Designing a minibinder against an FHA domain-containing protein from Pycnococcus provasolii

The target, an FHA domain-containing protein, has this sequence: MISSTRCGFPSKNNVAAHPRRLCRPRLTLEKAASARCLRTSALRLIPSGSGDCGHLYDDPSECPTLPDIITLPDAGTSLLVGREVDGEGCIALPTVSGVHARVDVSGNGGVTVTDLDSTNGTYVENDTCDANRPTPLQVGKTVTFGDPFLAKFTLVDDSE

The starting design, a helical minibinder of 64 residues, has this one: SDEMEILMERYLLNYERRFRREGFDEELYEDYLGLADLLEEYRRNGYKDVDRKLLRRFIRAFEN

In silico complex, binder last:
């Protein structure tokens, strides 16, 4: 990461505000199983909402772009997600709370999402996540951080 | 699943949570009922277009 950048929105008063690749010969020298073990799981949250911003803005030129892909961390670690979160979990949208949710990747690669008492809620598929209670998220399923148009993501596994 | 329907349903839940936490607010309750009416109209019209200006008003009323 080049620099830690705070996810900011320009207005406080409005709702108004690489894979590096793969597989080099050096990895094969250590054994096929070791090469497979050296590959981290590439669990990612891919934006999958429509991007319609008409619920927030009259003028389409004010519409924010969809968030970037969120790469989840290695097994056994966590990622904060929110409008004011620095780094990978940053979602710079007014409908996303400053610290909205936490995504945990367990040692066995399972993913849970924990809503951190967000203003607009967190949803796995169509189910409301209870605040502060981990909810499983399966590969191929969606999580929404407040806004189903702008902040809906599908969990994918790109470890191949 | 229709994203506009989901958005309106989730904002109705947001209103309900706010009433539970902060108590009854008559002006905000009127906006809640207006949003419920907007959702019902949207369903009745076969998920056609929705009055975006009115929708934005109800979203801003909750966020205020």
């Amino acid at each position: 990461m080049i620099s830690s950048t705070r996810c900011g929105f320009p207005s406080k008063n409005n709702v108004a505000a690489h894979p590096r690749r793969l597989c080099r010969p050096r990895l094969t020298l250590e054994k096929a199983a070791s090469a497979r073990c050296l590959r981290t799981s590439a669990l990612r949250l891919i934006p999958s909402g429509s991007g319609d911003c008409g619920h927030l803005y009259d003028d389409p030129s004010e519409c924010p772009t969809l968030p970037d892909i969120i790469t989840l961390p290695d097994a056994g670690t966590s990622l904060l997600v929110g409008r004011e979160v620095d780094g990978e979990g940053c979602i710079a949208l007014p409908t996303v709370s400053g610290v909205h949710a936490r995504v945990d990747v367990s040692g066995n690669g399972g993913v849970t999402v924990t809503d951190l008492d967000s203003t607009n809620g967190t949803y796995v598929e169509n189910d409301t996540c209870d605040a502060n209670r981990p909810t499983p998220l399966q590969v191929g399923k969606t999580v929404t951080f407040g806004d189903p148009f702008l902040a809906k993501f599908t969990l994918v596994d790109d470890s191949e | 699943s229709d994203e506009m329907e989901i958005l309106m349903e989730r904002y109705l839940l947001n209103y309900e949570r706010r009433f539970r936490r902060e108590g009854f607010d008559e002006e905000l309750y009127e906006d809640y009922l207006g949003l419920a009416d907007l959702l019902e109209e949207y369903r009745r019209n076969g998920y056609k277009d929705v009055d975006r200006k009115l929708l934005r008003r109800f979203i801003r009323a909750f966020e205020n």

The site on the target is made mostly of loops. Helix 1 of the binder runs past the target's Ser50, Pro148 and Phe149 toward Asn120 and the strand residue Tyr123. Helix 3 lies against the target loop from Asp52 to Asp58 and reaches Thr119, and both helices touch the target's His55. All structures and outcomes here are computed rather than measured, so real binding may differ.

What happens with R10M, which replaces an arginine in helix 1 with methionine?

Prediction: The variant is expected to be a much stronger binder and becomes the incumbent. The binder's Arg10 rests on the target's Tyr123 and hydrogen bonds to the backbone of its Glu125. Methionine gives up that bond but touches the target's Gly146 and Pro148 as well as Tyr123, suggesting that this patch suits a flexible, nonpolar side chain. The binder's Glu3 also trades a salt bridge to the target's Lys152 for closer contact with its Ser50.

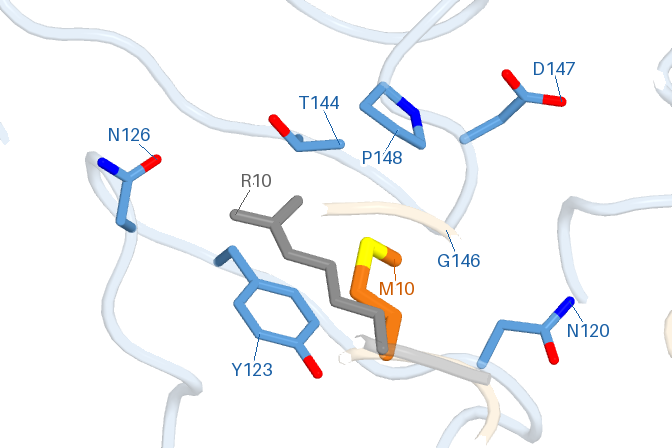
R10M, with the old side chain in gray, the new one in orange, and target residues including Tyr123, Gly146 and Pro148 in blue. In every panel, a dashed line is a polar contact in that particular model; some don't hold up in repeat predictions, and the text doesn't count them.

How does E3K, a charge reversal near the start of helix 1, fare?

Prediction: Predicted affinity falls sharply. The binder's Glu3 hydrogen bonds to the side chain and backbone of the target's Ser50 and touches its Pro148 and Phe149. Lysine, which cannot accept hydrogen bonds, merely leans on Ser50. The bond from the binder's Tyr11 to the target's Asn120 also disappears.

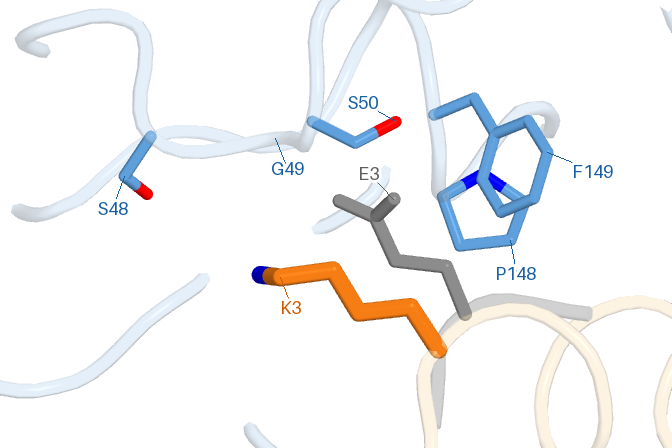
E3K beside the target's Ser50, Pro148 and Phe149.

What does Y11Q, exchanging tyrosine for glutamine in helix 1, do?

Prediction: This is a predicted loss. Both side chains hydrogen bond to the target's Asn120, so that contact does not explain the difference. The rigid ring may hold its polar group in place better than flexible glutamine can.

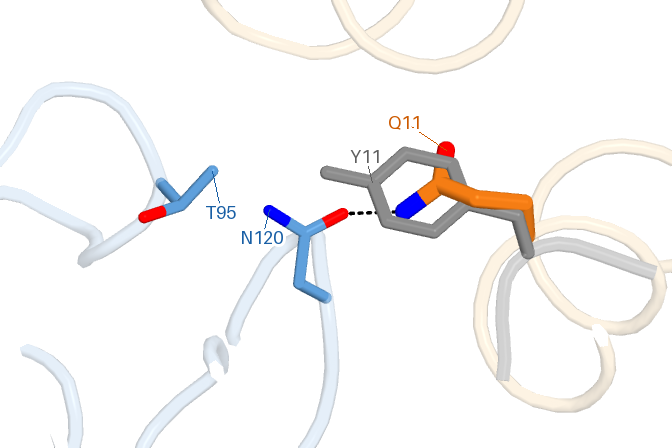
Y11Q near the target's Thr95 and Asn120.

What if L13R puts a positive charge further along helix 1?

Prediction: Predicted affinity is about the same, and the incumbent stays. The binder's Leu13 only grazes the target's Tyr123, whereas arginine hydrogen bonds to it and reaches the target's Thr128. The cost of ordering a long, charged side chain may cancel these gains.

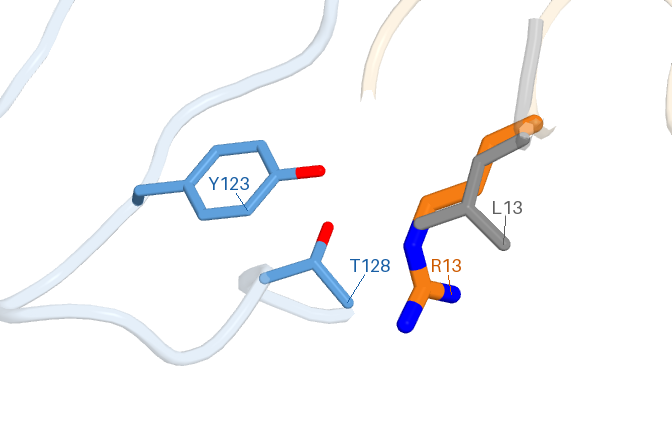
L13R with the target's Tyr123 and Thr128.

How does the design respond to M4Y, an aromatic ring early in helix 1?

Prediction: Predicted affinity rises, and M4Y joins R10M in the incumbent. The binder's Met4 touches the target's Phe149, while tyrosine lies against both that ring and the target's His55. Bridging two loops appears to outweigh the loss of the binder's Arg52 salt bridge to target Asp52 and its Leu55 packing against His55.

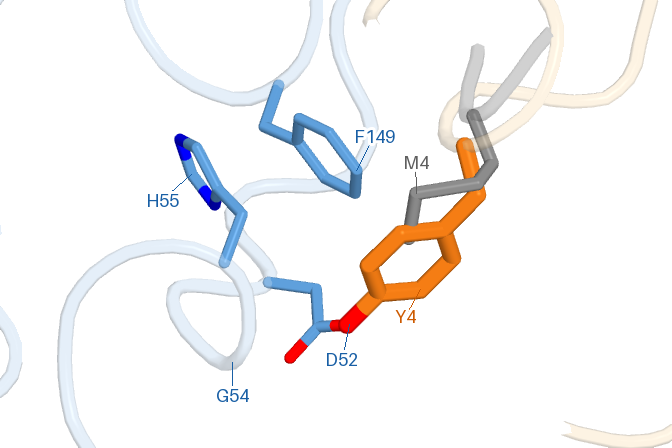
M4Y among the target's Asp52, His55 and Phe149.

What comes of L13F, a ring in place of the helix 1 leucine?

Prediction: The variant is level with the incumbent by the score and is not kept. The binder's Leu13 now sits against the target's Tyr123, and phenylalanine exchanges that contact for one with target Thr128. Together with L13R, this suggests a tolerant position.

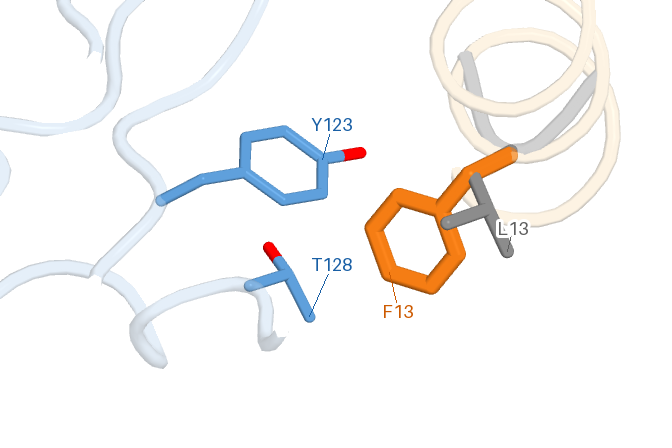
L13F beside the target's Tyr123 and Thr128.

In helix 3, what is the effect of L55K, from leucine to lysine?

Prediction: A much weaker binder is expected. The binder's Leu55 only brushes the target's His55, yet the variant cannot be placed reliably on the target. The contacts do not explain this, though leucine might support the binder's own fold.

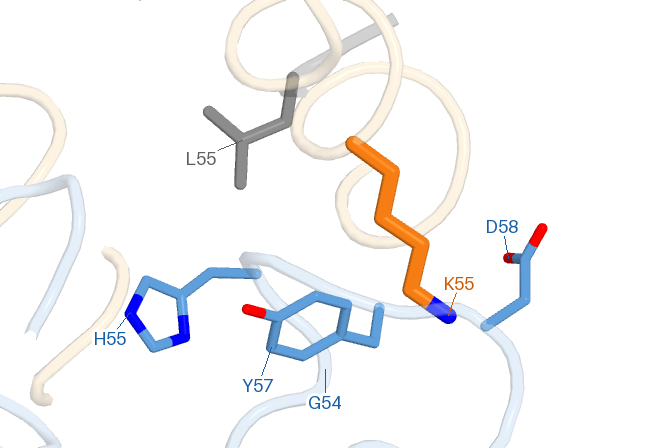
L55K, with the variant laid onto the earlier design's pose, near the target's Gly54, His55, Tyr57 and Asp58.

What if R52Q removes a positive charge from helix 3?

Prediction: The variant is inferior by the score. Glutamine, like arginine, rests on the target's Gly54, but the binder's Tyr4 leaves target His55, and its Glu3 ends up close to the like-charged target Asp52. Arginine may help to offset the negative charge in this region.

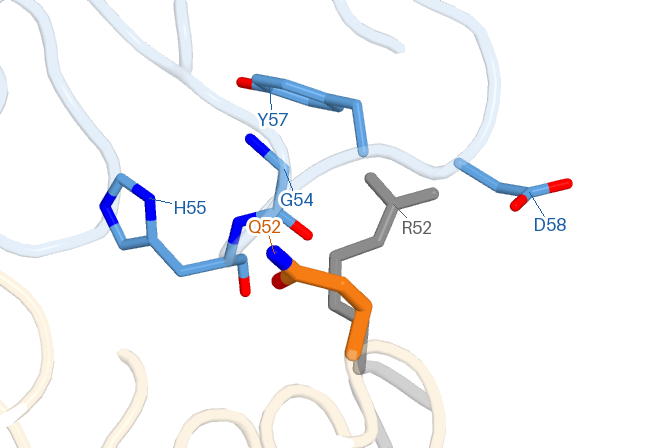
R52Q alongside the target's Gly54 and His55.

How does R56M, from arginine to methionine a turn further along helix 3, compare?

Prediction: The predicted loss is large. The binder's Arg56 lies along the target from His55 to Asp58, hydrogen bonds to the backbone of its Gly54 and Tyr57, and forms a salt bridge with Asp58. Methionine has neither the charge nor the hydrogen bond donors, which probably explains why no dependable binding arrangement emerges.

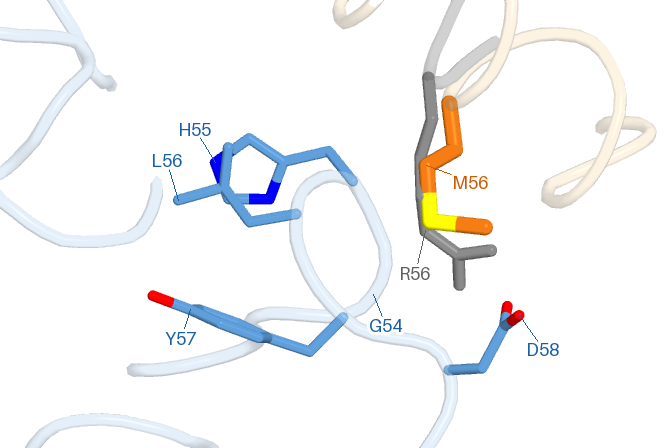
R56M with the target loop from Gly54 to Asp58.

What does E63Y, from glutamate to tyrosine in the binder's C-terminal loop, bring?

Prediction: Predicted affinity drops steeply. The binder's Glu63 rests against the target's Pro94, whereas tyrosine only skims its Thr119 and Asn120. The binder's Tyr4 and Leu13 also lose contact with target His55 and Tyr123, respectively, so the disturbance seems to spread across the interface.

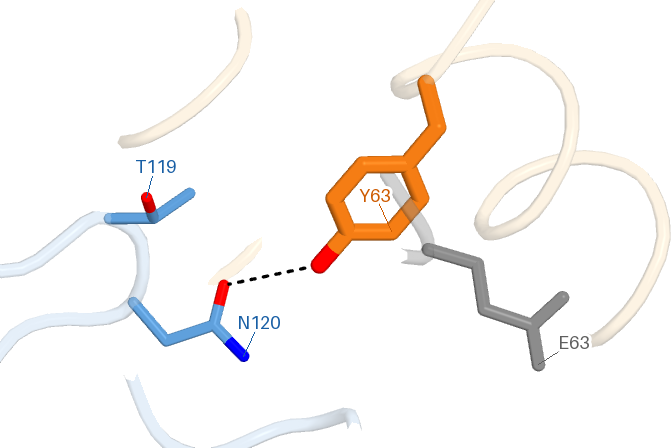
E63Y, with the old binder laid onto the new pose, near the target's Thr119 and Asn120.

And what of N64Y, a tyrosine at the binder's C-terminus?

Prediction: This variant is expected to be a weaker binder. The binder's Asn64 hydrogen bonds to the target's Ser97 and Thr119, and tyrosine replaces those bonds with packing against target Pro94. A small amide appears to be the better partner for these hydroxyl-bearing residues.

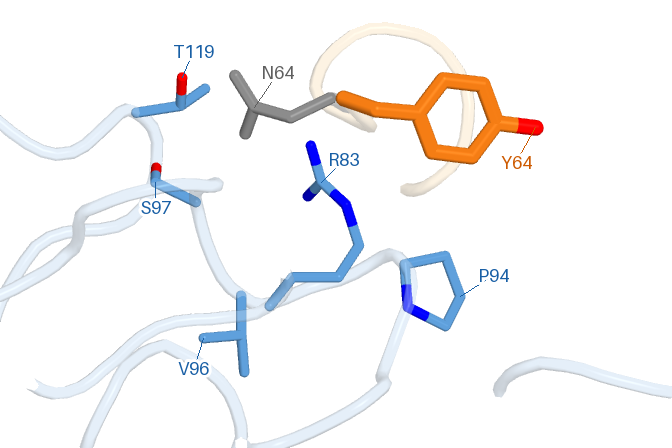
N64Y among the target's Pro94, Ser97 and Thr119.

Back in helix 1, what happens when N14R replaces asparagine with arginine?

Prediction: The result is far inferior by the score. Arginine keeps a hydrogen bond to the target's Asn120 and adds contact with its Thr119. However, the binder's Phe62 loses Thr119, and its Tyr4 and Leu13 lose target His55 and Tyr123. The longer side chain may crowd this loop.

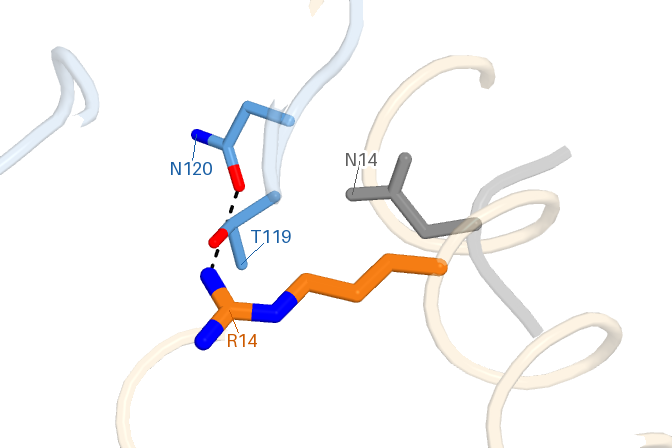
N14R next to the target's Thr119 and Asn120.

How does Y11R, an arginine one helical turn earlier, fare?

Prediction: Predicted affinity falls a long way. The hydrogen bond to the target's Asn120 survives, but the binder shifts, with its Met10 leaving target Pro148 and its Leu13 leaving target Tyr123. As with Y11Q, the bond alone seems insufficient, which points to a role for tyrosine's shape.

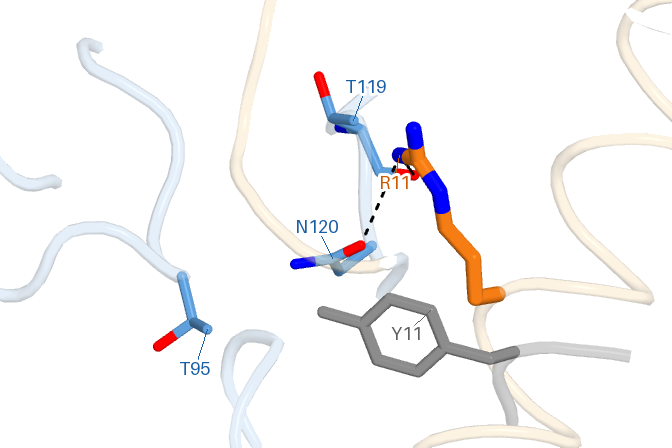
Y11R with the target's Thr95, Thr119 and Asn120.

What if I59V shortens a helix 3 side chain by one carbon?

Prediction: Little change in affinity is expected, and isoleucine stays. The binder's Ile59 sits against the target's His55, while valine makes only glancing contact with His55 and the target's Leu56 and Thr95. The binder's Tyr4 also loses His55, so losing that contact is not always costly.

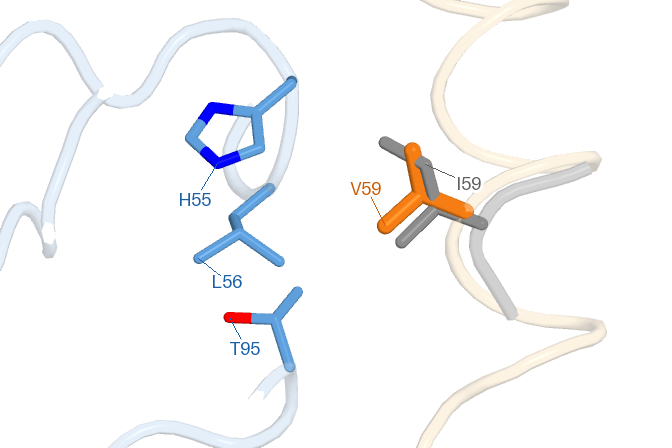
I59V near the target's His55, Leu56 and Thr95.

What if I59Y enlarges the same side chain?

Prediction: This brings a large predicted loss. Tyrosine leaves the target's His55 for its Leu56 and Thr95 and hydrogen bonds to the backbone of its Pro94. Meanwhile, the binder's Tyr11 loses its bond to target Asn120, and its Glu3 and Tyr4 lose some packing. Since valine is tolerated, excess bulk is a likely cause.

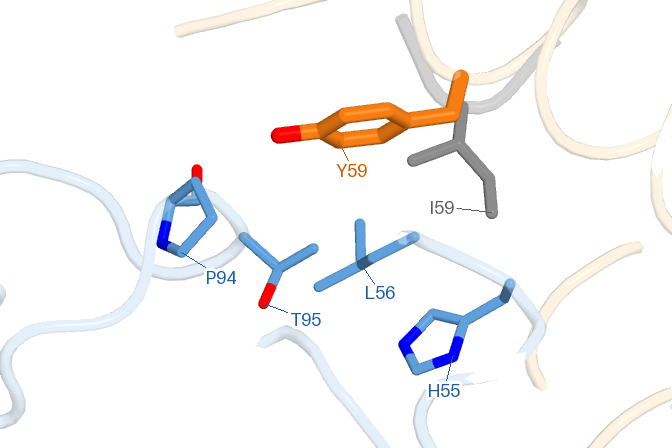
I59Y among the target's His55, Leu56, Pro94 and Thr95.

What does F62M, from phenylalanine to methionine at the end of helix 3, do?

Prediction: The variant is expected to bind much more weakly. The binder's Phe62 lies on the target's Thr119, whereas methionine finds no lasting contact, and the neighbouring binder Glu63 loses target Pro94. A broad, rigid ring may be what seats this end of the helix.

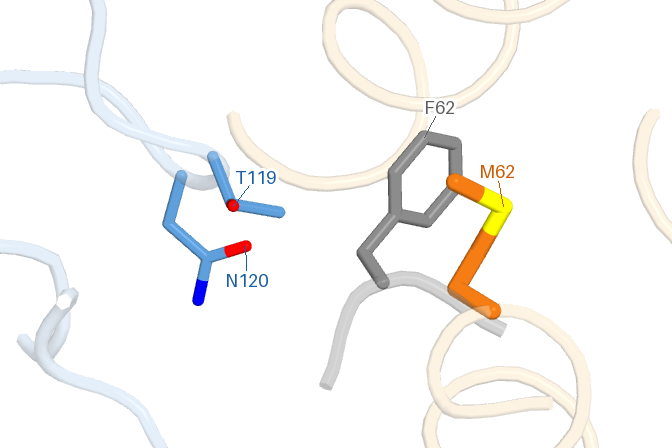
F62M beside the target's Thr119 and Asn120.

What follows from Y4F, which removes a hydroxyl group in helix 1?

Prediction: Predicted affinity falls sharply. Phenylalanine keeps contact with the target's Phe149 but loses its His55. The mutation isolates the hydroxyl as important, perhaps for orienting the ring beside this polar loop, although the contacts do not account for so large an effect.

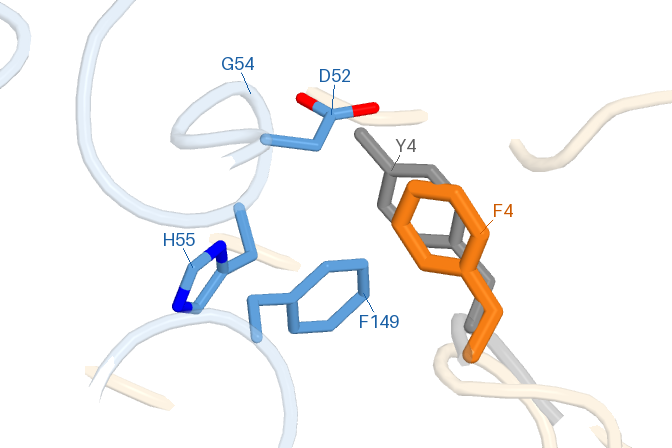
Y4F with the target's Asp52, His55 and Phe149.

How does R52F, a ring in place of an arginine in helix 3, compare?

Prediction: It is far inferior to the incumbent by the score. Phenylalanine keeps contact with the target's Gly54 and adds its His55, but the binder's Tyr4 and Ile59 both lose that histidine. As with R52Q, the binder's Glu3 sits close to target Asp52. Losing the positive charge may hurt both variants, with the ring also displacing useful packing here.

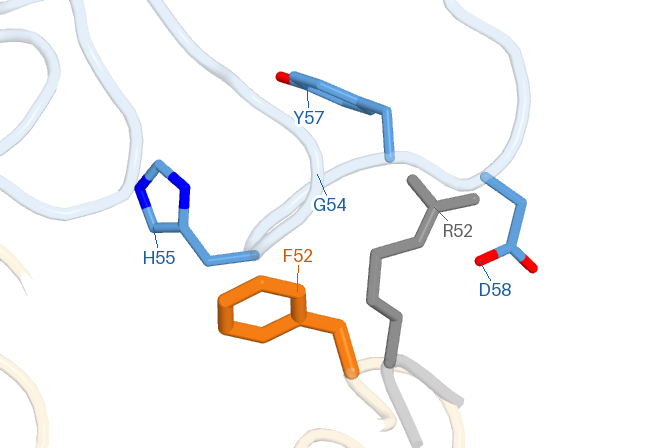
R52F alongside the target's Gly54 and His55.

The best design overall carries R10M and M4Y. It has a confidently modelled interface and is expected to be a much stronger binder than the starting design.

Its sequence is: SDEYEILMEMYLLNYERRFRREGFDEELYEDYLGLADLLEEYRRNGYKDVDRKLLRRFIRAFEN

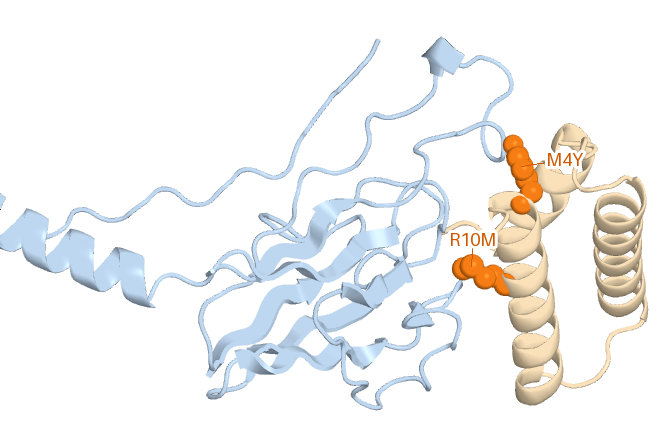
The whole final complex, with the target in pale blue, the binder in pale orange, and the side chains from M4Y and R10M as orange spheres.

On helix 1, the predictions favor a flexible, nonpolar methionine at position 10, facing the target's Tyr123, Gly146 and Pro148, and a tyrosine with its hydroxyl at position 4, spanning the target's His55 and Phe149. The binder's Ile6 and Leu7 add packing nearby, though neither is tested. The preferred polar contacts are glutamate at position 3 for target Ser50, and tyrosine at 11 and a compact asparagine at 14 for target Asn120.

On helix 3 and the tail, they favor arginine at 56 for the target's loop backbone and Asp58, arginine at 52, leucine at 55, and a modest branched side chain at 59. The binder's Phe62, Glu63 and Asn64 are best kept against the target's Thr119, Pro94 and Ser97.

Position 13 tolerates both replacements tried. Elsewhere, the predictions argue against reversing the charge at 3, removing it at 52 or 56, adding it at 55, giving up the rings at 11 and 62, and placing bulky residues at 14, 59, 63 or 64, even when the mutation makes a new contact of its own.